# Tuning a nanobody against the exodeoxyribonuclease 7 small subunit

The target is the exodeoxyribonuclease 7 small subunit from Thermodesulfobacteriota.

Target sequence: MKSKMKFEDALVELKEIIKKLESGNLPLEDSIKLFQEGTELISFSHKKLSEIRKKVEILVEKNGETAFEDFEPES

Starting nanobody, numbered sequentially along the chain: QVQLQESGGGLVQAGGSLRLSCAASGSNVSGHAMGWYRQAPGKQREFVAISLLEFTVYAGSVKGRFTISRDNAKNTVYLQMNSLEPEDTAVYYCNVLIGGTLYWGQGTQVTVSA

Predicted structure:
Amino acid sequence: MKSKMKFEDALVELKEIIKKLESGNLPLEDSIKLFQEGTELISFSHKKLSEIRKKVEILVEKNGETAFEDFEPES
Amino acid sequence: QVQLQESGGGLVQAGGSLRLSCAASGSNVSGHAMGWYRQAPGKQREFVAISLLEFTVYAGSVKGRFTISRDNAKNTVYLQMNSLEPEDTAVYYCNVLIGGTLYWGQGTQVTVSA
């Protein structure tokens, strides 16, 4: 709830920032602020997605599917 | 202190292409947002593109024609500009956001003739 709600809120805010940047014709100061805010939201969203990916990889390993990556192949 | 140096600008006919490069020195830019802005004669500097991680955003006027990309090993960001129009004539500035501060290059002139 807390992290998921925050992630979904971040995506909504990021969508609005993207829309404003794409529209153009912003005062320079405003576009820089949106650039900065967008950067923070992108970094946050990327971190949340990486956490989800790690959880999925752990689940796959525990289920025994495609376990080859759990064993370092002789190279 | 990070320093940015743009290159690749020049004169090109409408419909042509140019590739801009922005090499960073003095700091590793991997993991930091980098982007391109431009300033046409008599106008304020305006947003063109941003790249951070797997995300890219483009101004509507350039979307589909311009592509931002990065080579973190070379500490460099690129702007591929295709289907250029006279309205794309501007000085193009690279930037990077580090520690809440936006750093700018000196700019490279792009001139698109009809």

All structures and binding outcomes here are computed predictions, and none has been measured.

## 1. Positions 33 and 53

Swapping the nanobody's alanine 33 to valine and leucine 53 to lysine is strongly disfavored by the calculation. Originally, Ala33 sits against the target's Phe35 and Thr39, and Leu53 against target His46. The candidate has no reliable bound structure, so neither the added bulk nor the new charge can be singled out. The starting sequence remains the working design.

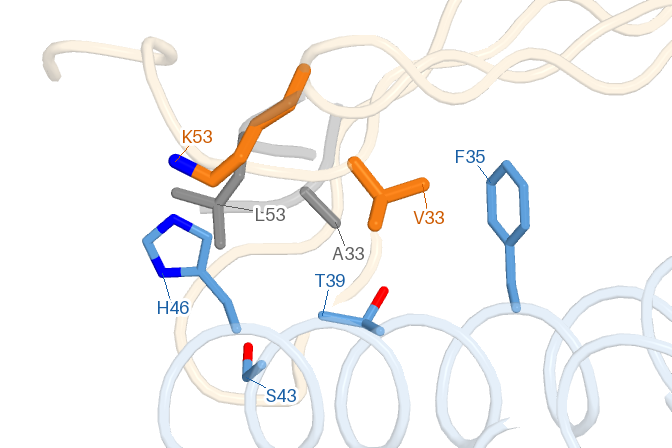
Alanine 33 to valine and leucine 53 to lysine, with old side chains gray, new ones orange, and target Phe35, Thr39, Ser43 and His46 blue. In every panel, a dashed line is a polar contact in that particular model; the description keeps to bonds found in a majority of the models.

## 2. Positions 33 and 55

With alanine 33 to tyrosine and phenylalanine 55 to aspartate, predicted affinity decreases sharply. No dependable complex emerges. Tyrosine may crowd target Phe35 and Thr39, while aspartate puts a charge where the binder's Phe55 meets the hydrophobic target Ile42. Both swaps are dropped.

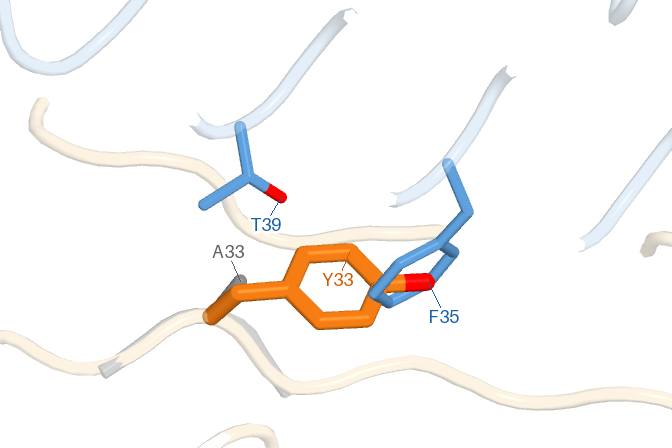
Alanine 33 to tyrosine, overlaid on the earlier pose beside target Phe35 and Thr39.

## 3. Position 53

Changing leucine 53 to tyrosine is predicted to be beneficial. The new ring in CDR2, the second binding loop, rests on target His46 as leucine did. The gains appear next door: binder Glu54 forms a hydrogen bond to His46, and binder Phe55 reaches target Leu14. Tyrosine may help by settling the surrounding loop, and it joins the working design.

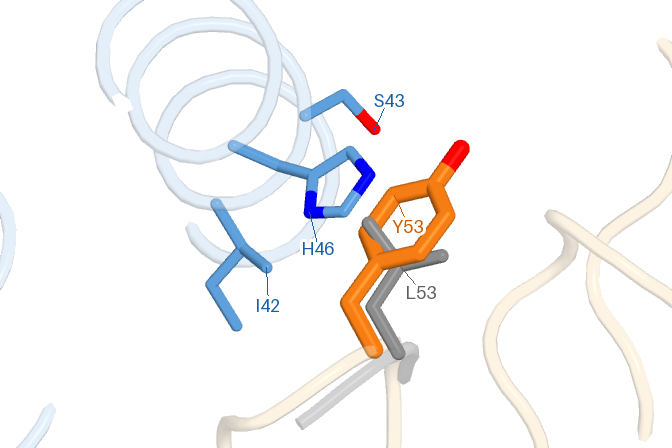
Leucine 53 to tyrosine, with target Ile42, Ser43 and His46.

## 4. Positions 52 and 57

Leucine 52 to asparagine, paired with valine 57 to tryptophan, is expected to reduce affinity greatly. Asn52 trades leucine's packing against target Thr39 and Ile42 for hydrogen bonds to the target's Thr39 backbone and Ser43. Residue 57 leaves target Ile18 for Thr39 and Ile42.

The nanobody also shifts, pulling its Ala33 off target Phe35 and Thr39 and its Tyr37 off target Leu28. New bonds to target Gln36 and Glu40 apparently cannot make up for this, and the candidate is discarded.

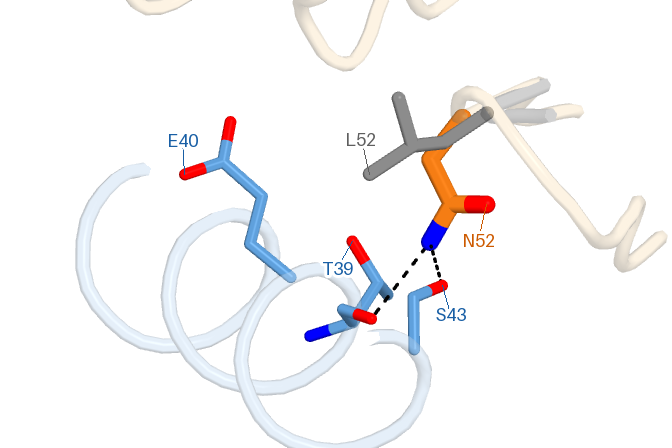
Leucine 52 to asparagine near target Thr39, Glu40 and Ser43, with the old binder overlaid on the new pose.

## 5. Positions 97 and 102

The calculation heavily disfavors leucine 97 to alanine with leucine 102 to arginine. Ala97 gives up leucine's contacts with target Gln36 and Thr39. Arg102 still lies against target Ile32 and Phe35, but brings a charge to that oily patch. Binder Ala33 and Asn95 also lose hold of Phe35, so poorer coverage of this helix is a plausible cause. Both leucines stay.

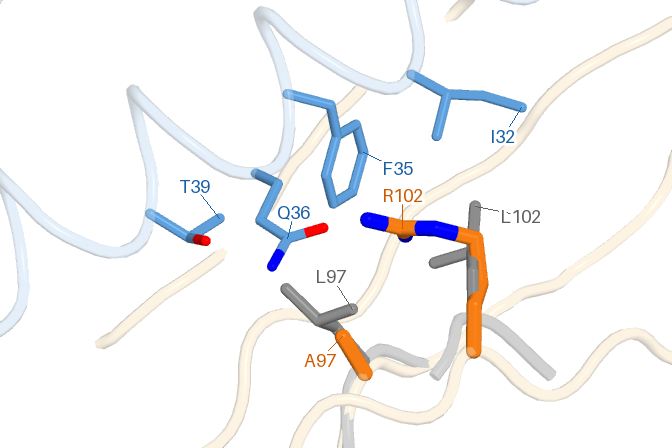
Leucine 97 to alanine and leucine 102 to arginine, with target Ile32, Phe35, Gln36 and Thr39.

## 6. Position 54

Glutamate 54 to asparagine is predicted to be neutral. The hydrogen bond to target His46 disappears and no lasting contact replaces it. That bond seems to be worth little, as is common when water can satisfy both partners. The working design keeps Glu54.

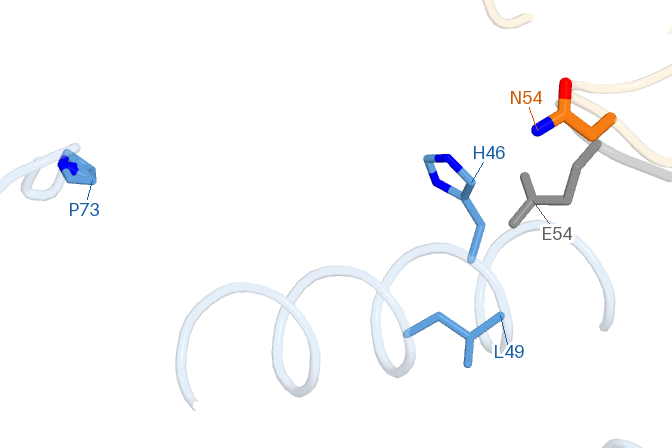
Glutamate 54 to asparagine, with target His46, Leu49 and Pro73.

## 7. Positions 53 and 59

Predicted affinity is essentially unchanged by tyrosine 53 to glycine plus alanine 59 to valine. Gly53 loses target His46, and Val59, like alanine, only skims target Leu21 and Glu22. Target Phe35 gains binder Leu97 but loses binder Phe47 and Asn95. The contacts do not explain why removing the tyrosine is tolerated here. Neither swap is kept.

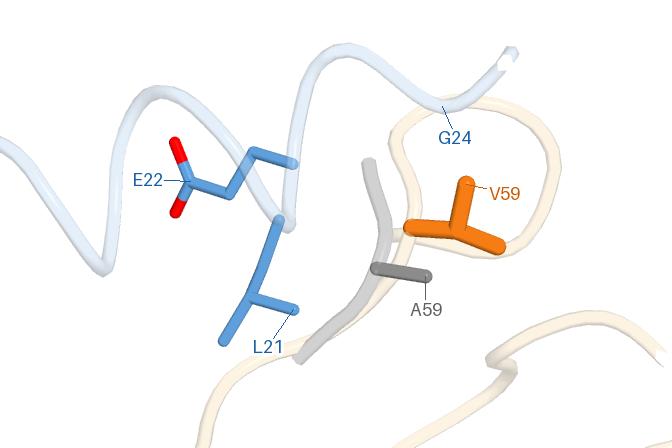
Alanine 59 to valine, with target Leu21, Glu22 and Gly24.

## 8. Positions 55 and 95

Together, phenylalanine 55 to tryptophan and asparagine 95 to arginine are predicted to be highly deleterious. In the working design, Phe55 lies against target Leu14 and Ile42, and Asn95 against target Phe35. Either larger replacement might overfill its space, though there is no trustworthy complex in which to check. The pair is set aside.

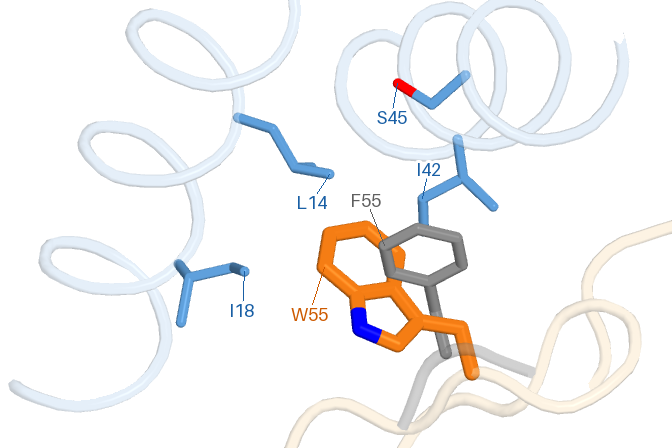
Phenylalanine 55 to tryptophan, placed on the earlier pose among target Leu14, Ile18, Ile42 and Ser45.

## 9. Position 58

Tyrosine 58 to aspartate is expected to reduce affinity. Both side chains only graze target Glu22, but binder Phe55 loses its contact with target Leu14. Repulsion between the new aspartate and Glu22 could contribute, as could a disturbance of the loop. Tyr58 stays.

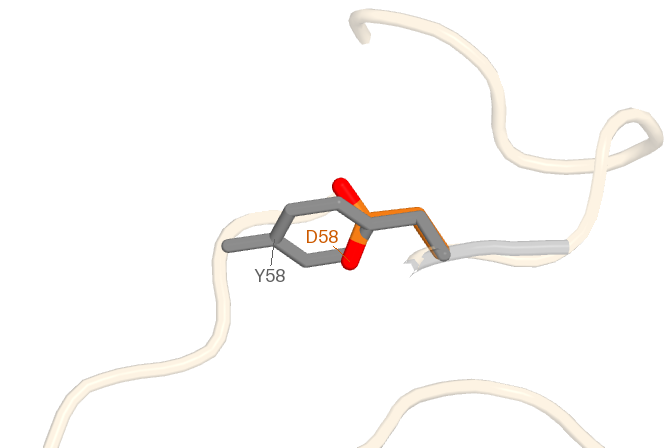
Tyrosine 58 to aspartate, with no target residue near enough to draw.

## 10. Positions 58 and 97

Combining tyrosine 58 to phenylalanine with leucine 97 to phenylalanine is predicted to be neutral. Phe58 remains at the fringe of target Glu22, and Phe97 meets target Gln36 and Thr39 just as leucine does. The hydroxyl at 58 appears dispensable in this pairing, and the ring at 97 finds no new partner. The working design is unchanged.

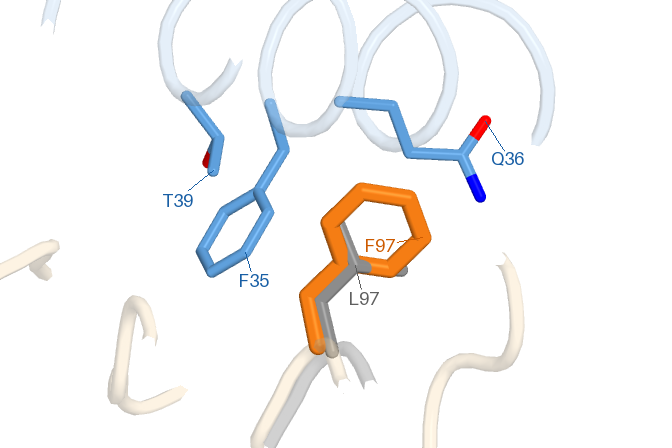
Leucine 97 to phenylalanine, with target Phe35, Gln36 and Thr39.

## 11. Positions 53 and 54

After tyrosine 53 to glutamine and glutamate 54 to leucine, predicted affinity decreases. Gln53 still touches target His46, but Leu54 cannot keep the hydrogen bond to it. Binder Phe55 loses target Leu14, and binder Phe47 loses target Phe35 as binder Leu97 picks it up. Since candidate 6 sheds the same bond harmlessly, the altered packing is the likelier cause. Neither swap carries forward.

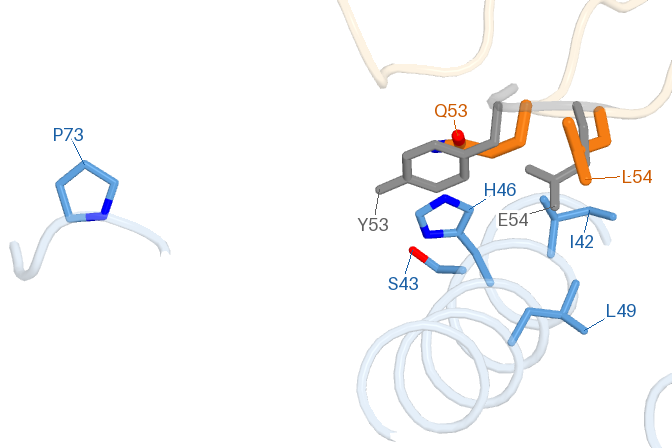
Tyrosine 53 to glutamine and glutamate 54 to leucine, with target Ile42, Ser43, His46 and Leu49.

## 12. Positions 33 and 52

Alanine 33 to glycine with leucine 52 to histidine is favored by the calculation. His52 preserves the packing against target Thr39 and Ile42 and adds hydrogen bonds to the target's Thr39 backbone and Ser43. Binder Tyr53 gains target Ile42. In exchange, Gly33 leaves target Phe35 and only brushes Thr39, which binder Leu97 also releases.

Unlike the asparagine in candidate 4, histidine offers polar atoms without sacrificing packing, and glycine may make room for it. Their contributions cannot be separated, and both enter the working design.

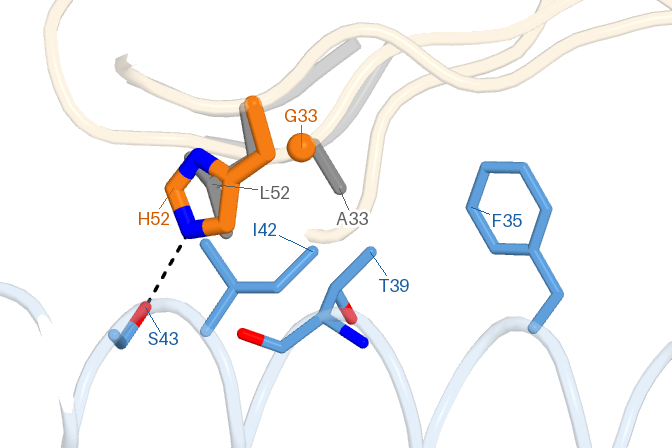
Leucine 52 to histidine and alanine 33 to glycine, with target Phe35, Thr39, Ile42 and Ser43.

## 13. Positions 34 and 57

Methionine 34 to tyrosine and valine 57 to lysine are expected to reduce affinity severely. The candidate cannot be placed reliably on the target. Binder Met34 hardly meets target Phe35 and typically points into a nanobody's core, where tyrosine could strain the fold. Lysine, meanwhile, is a poor chemical match for target Ile18, valine's partner. Both are rejected.

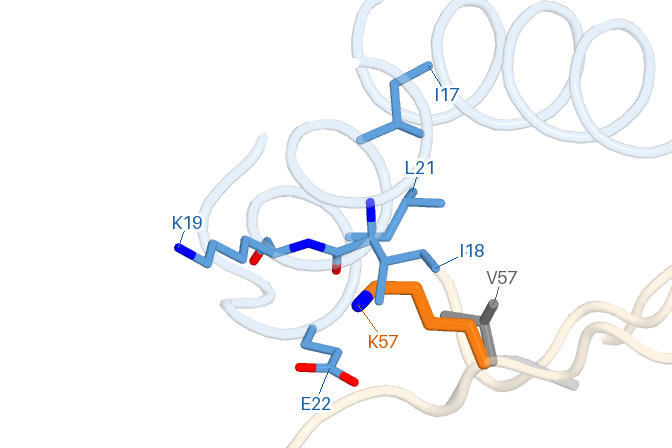
Valine 57 to lysine, superimposed on the earlier pose near target Ile18, Leu21 and Glu22.

## 14. Position 50

On its own, isoleucine 50 to tryptophan is predicted to be strongly deleterious. Ile50 presses against target Phe35, and the swap leaves no convincing binding mode. The double ring is probably too large for this central site, so isoleucine stays.

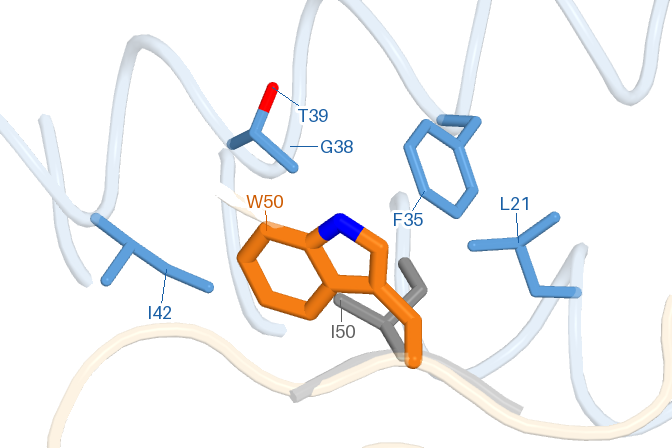
Isoleucine 50 to tryptophan, overlaid on the earlier pose with target Leu21, Phe35, Thr39 and Ile42.

## 15. Positions 52 and 57

With histidine 52 to arginine and valine 57 to isoleucine, predicted affinity decreases steeply. No credible complex is found. Long, charged arginine may be unable to copy histidine's fit against target Thr39, Ile42 and Ser43, although extra bulk beside target Ile18 could also matter. The working design takes neither.

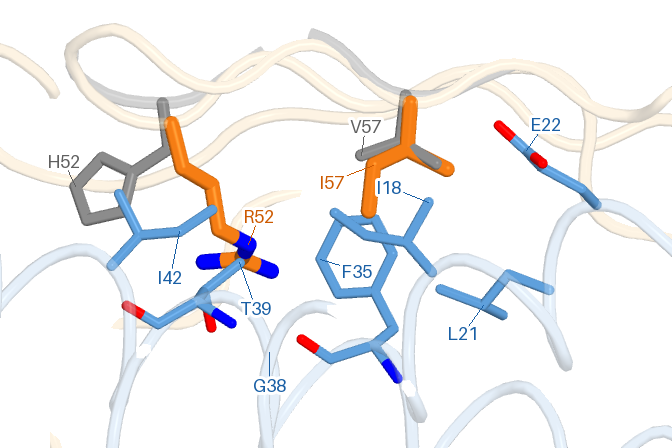
Histidine 52 to arginine and valine 57 to isoleucine, set on the earlier pose with target Ile18, Thr39 and Ile42.

## 16. Positions 50 and 102

Isoleucine 50 to proline plus leucine 102 to arginine is heavily disfavored by the calculation. Both original residues touch target Phe35, and Leu102 also covers target Ile32. The new arrangement is too uncertain to read, but proline can disrupt a beta strand, and arginine again brings charge to a hydrophobic patch. Both swaps are dropped.

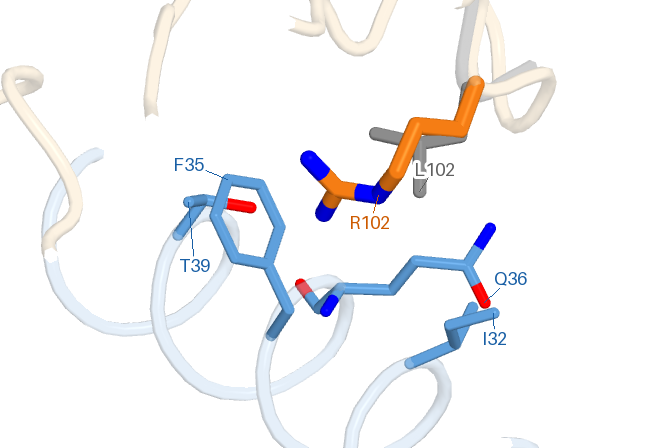
Leucine 102 to arginine, placed on the earlier pose beside target Ile32, Phe35 and Gln36.

## 17. Positions 33 and 50

Glycine 33 to tyrosine with isoleucine 50 to valine is expected to reduce affinity greatly. The prediction settles on no reliable complex. Tyrosine may collide with the helix around target Thr39, which glycine only just reaches, while valine could leave a gap over target Phe35. Neither is adopted.

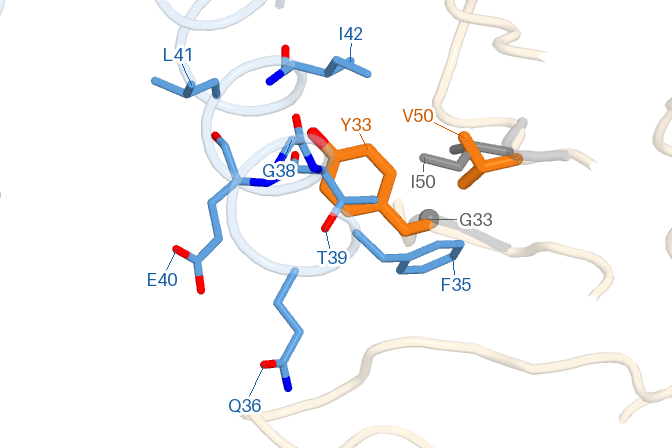
Glycine 33 to tyrosine and isoleucine 50 to valine, overlaid on the earlier pose with target Phe35, Thr39 and Ile42.

## 18. Positions 50 and 97

Isoleucine 50 to leucine with leucine 97 to aspartate is expected to enhance affinity. Leu50, the same size as isoleucine but branched differently, keeps target Phe35 and also reaches target Thr39. Asp97 stays against target Gln36 and adds a hydrogen bond to Thr39, while the backbone of binder Gly100 regains a bond to Gln36 seen in the starting design.

Threonine has both a methyl and a hydroxyl, so one oily and one polar partner may suit it well. The gain belongs to the pair, and both are kept.

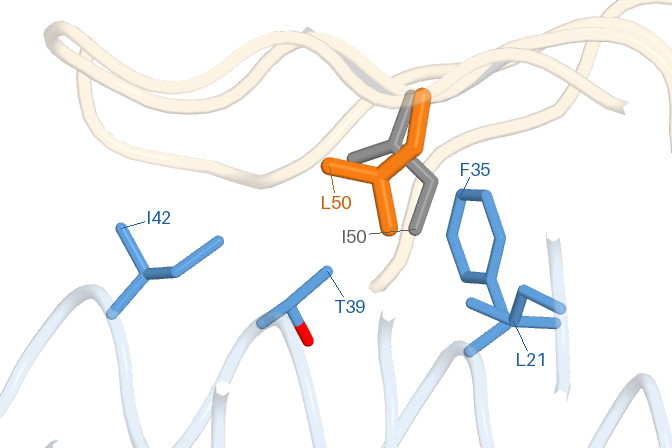
Isoleucine 50 to leucine, with target Leu21, Phe35, Thr39 and Ile42.

## What this target wants from a binder

Candidate 18 is the best design overall, with predicted affinity far above the start. It carries Gly33, Leu50, His52, Tyr53 and Asp97.

Final sequence: QVQLQESGGGLVQAGGSLRLSCAASGSNVSGHGMGWYRQAPGKQREFVALSHYEFTVYAGSVKGRFTISRDNAKNTVYLQMNSLEPEDTAVYYCNVDIGGTLYWGQGTQVTVSA

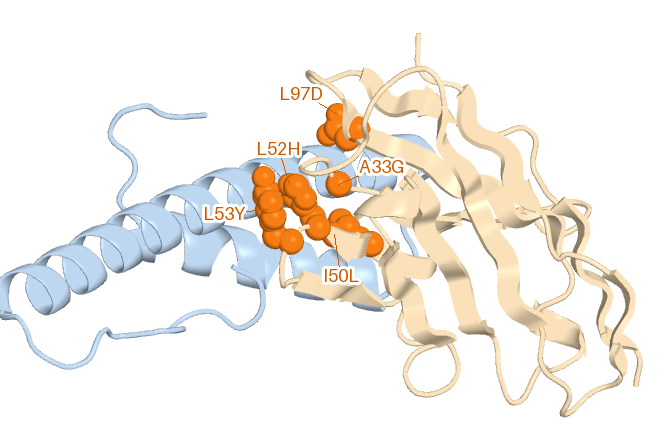
The final complex, with the target pale blue, the binder pale orange and side chains that differ from the start as orange spheres.

The predictions favor a close, mostly hydrophobic fit around target Phe35, supplied by binder Tyr37, Phe47, Leu50, Asn95 and Leu102. Binder Tyr37, Leu102 and Trp104 also cover target Ile32, while binder Phe55 and Val57 extend the patch to target Leu14, Ile42 and Ile18. Polar links from binder Gln44 to the target backbone, and from binder Gly60 and Lys63 to target Glu22, appear at both start and finish, but no swap tests them.

Around target Thr39 and Ser43, the calculation prefers hydrogen bonds added with packing preserved: histidine at binder position 52 alongside glycine at 33, and aspartate at 97 alongside leucine at 50. Tyrosine is favored over leucine at 53, although one candidate does without it. Position 54 tolerates losing its hydrogen bond, and 58 fares better with a ring than with aspartate.

The predictions argue most directly against tryptophan at binder position 50. They also disfavor every candidate with more bulk than alanine at 33, or with a new charge at 52, 53, 55, 57, 95 or 102, though those warnings all come from paired swaps.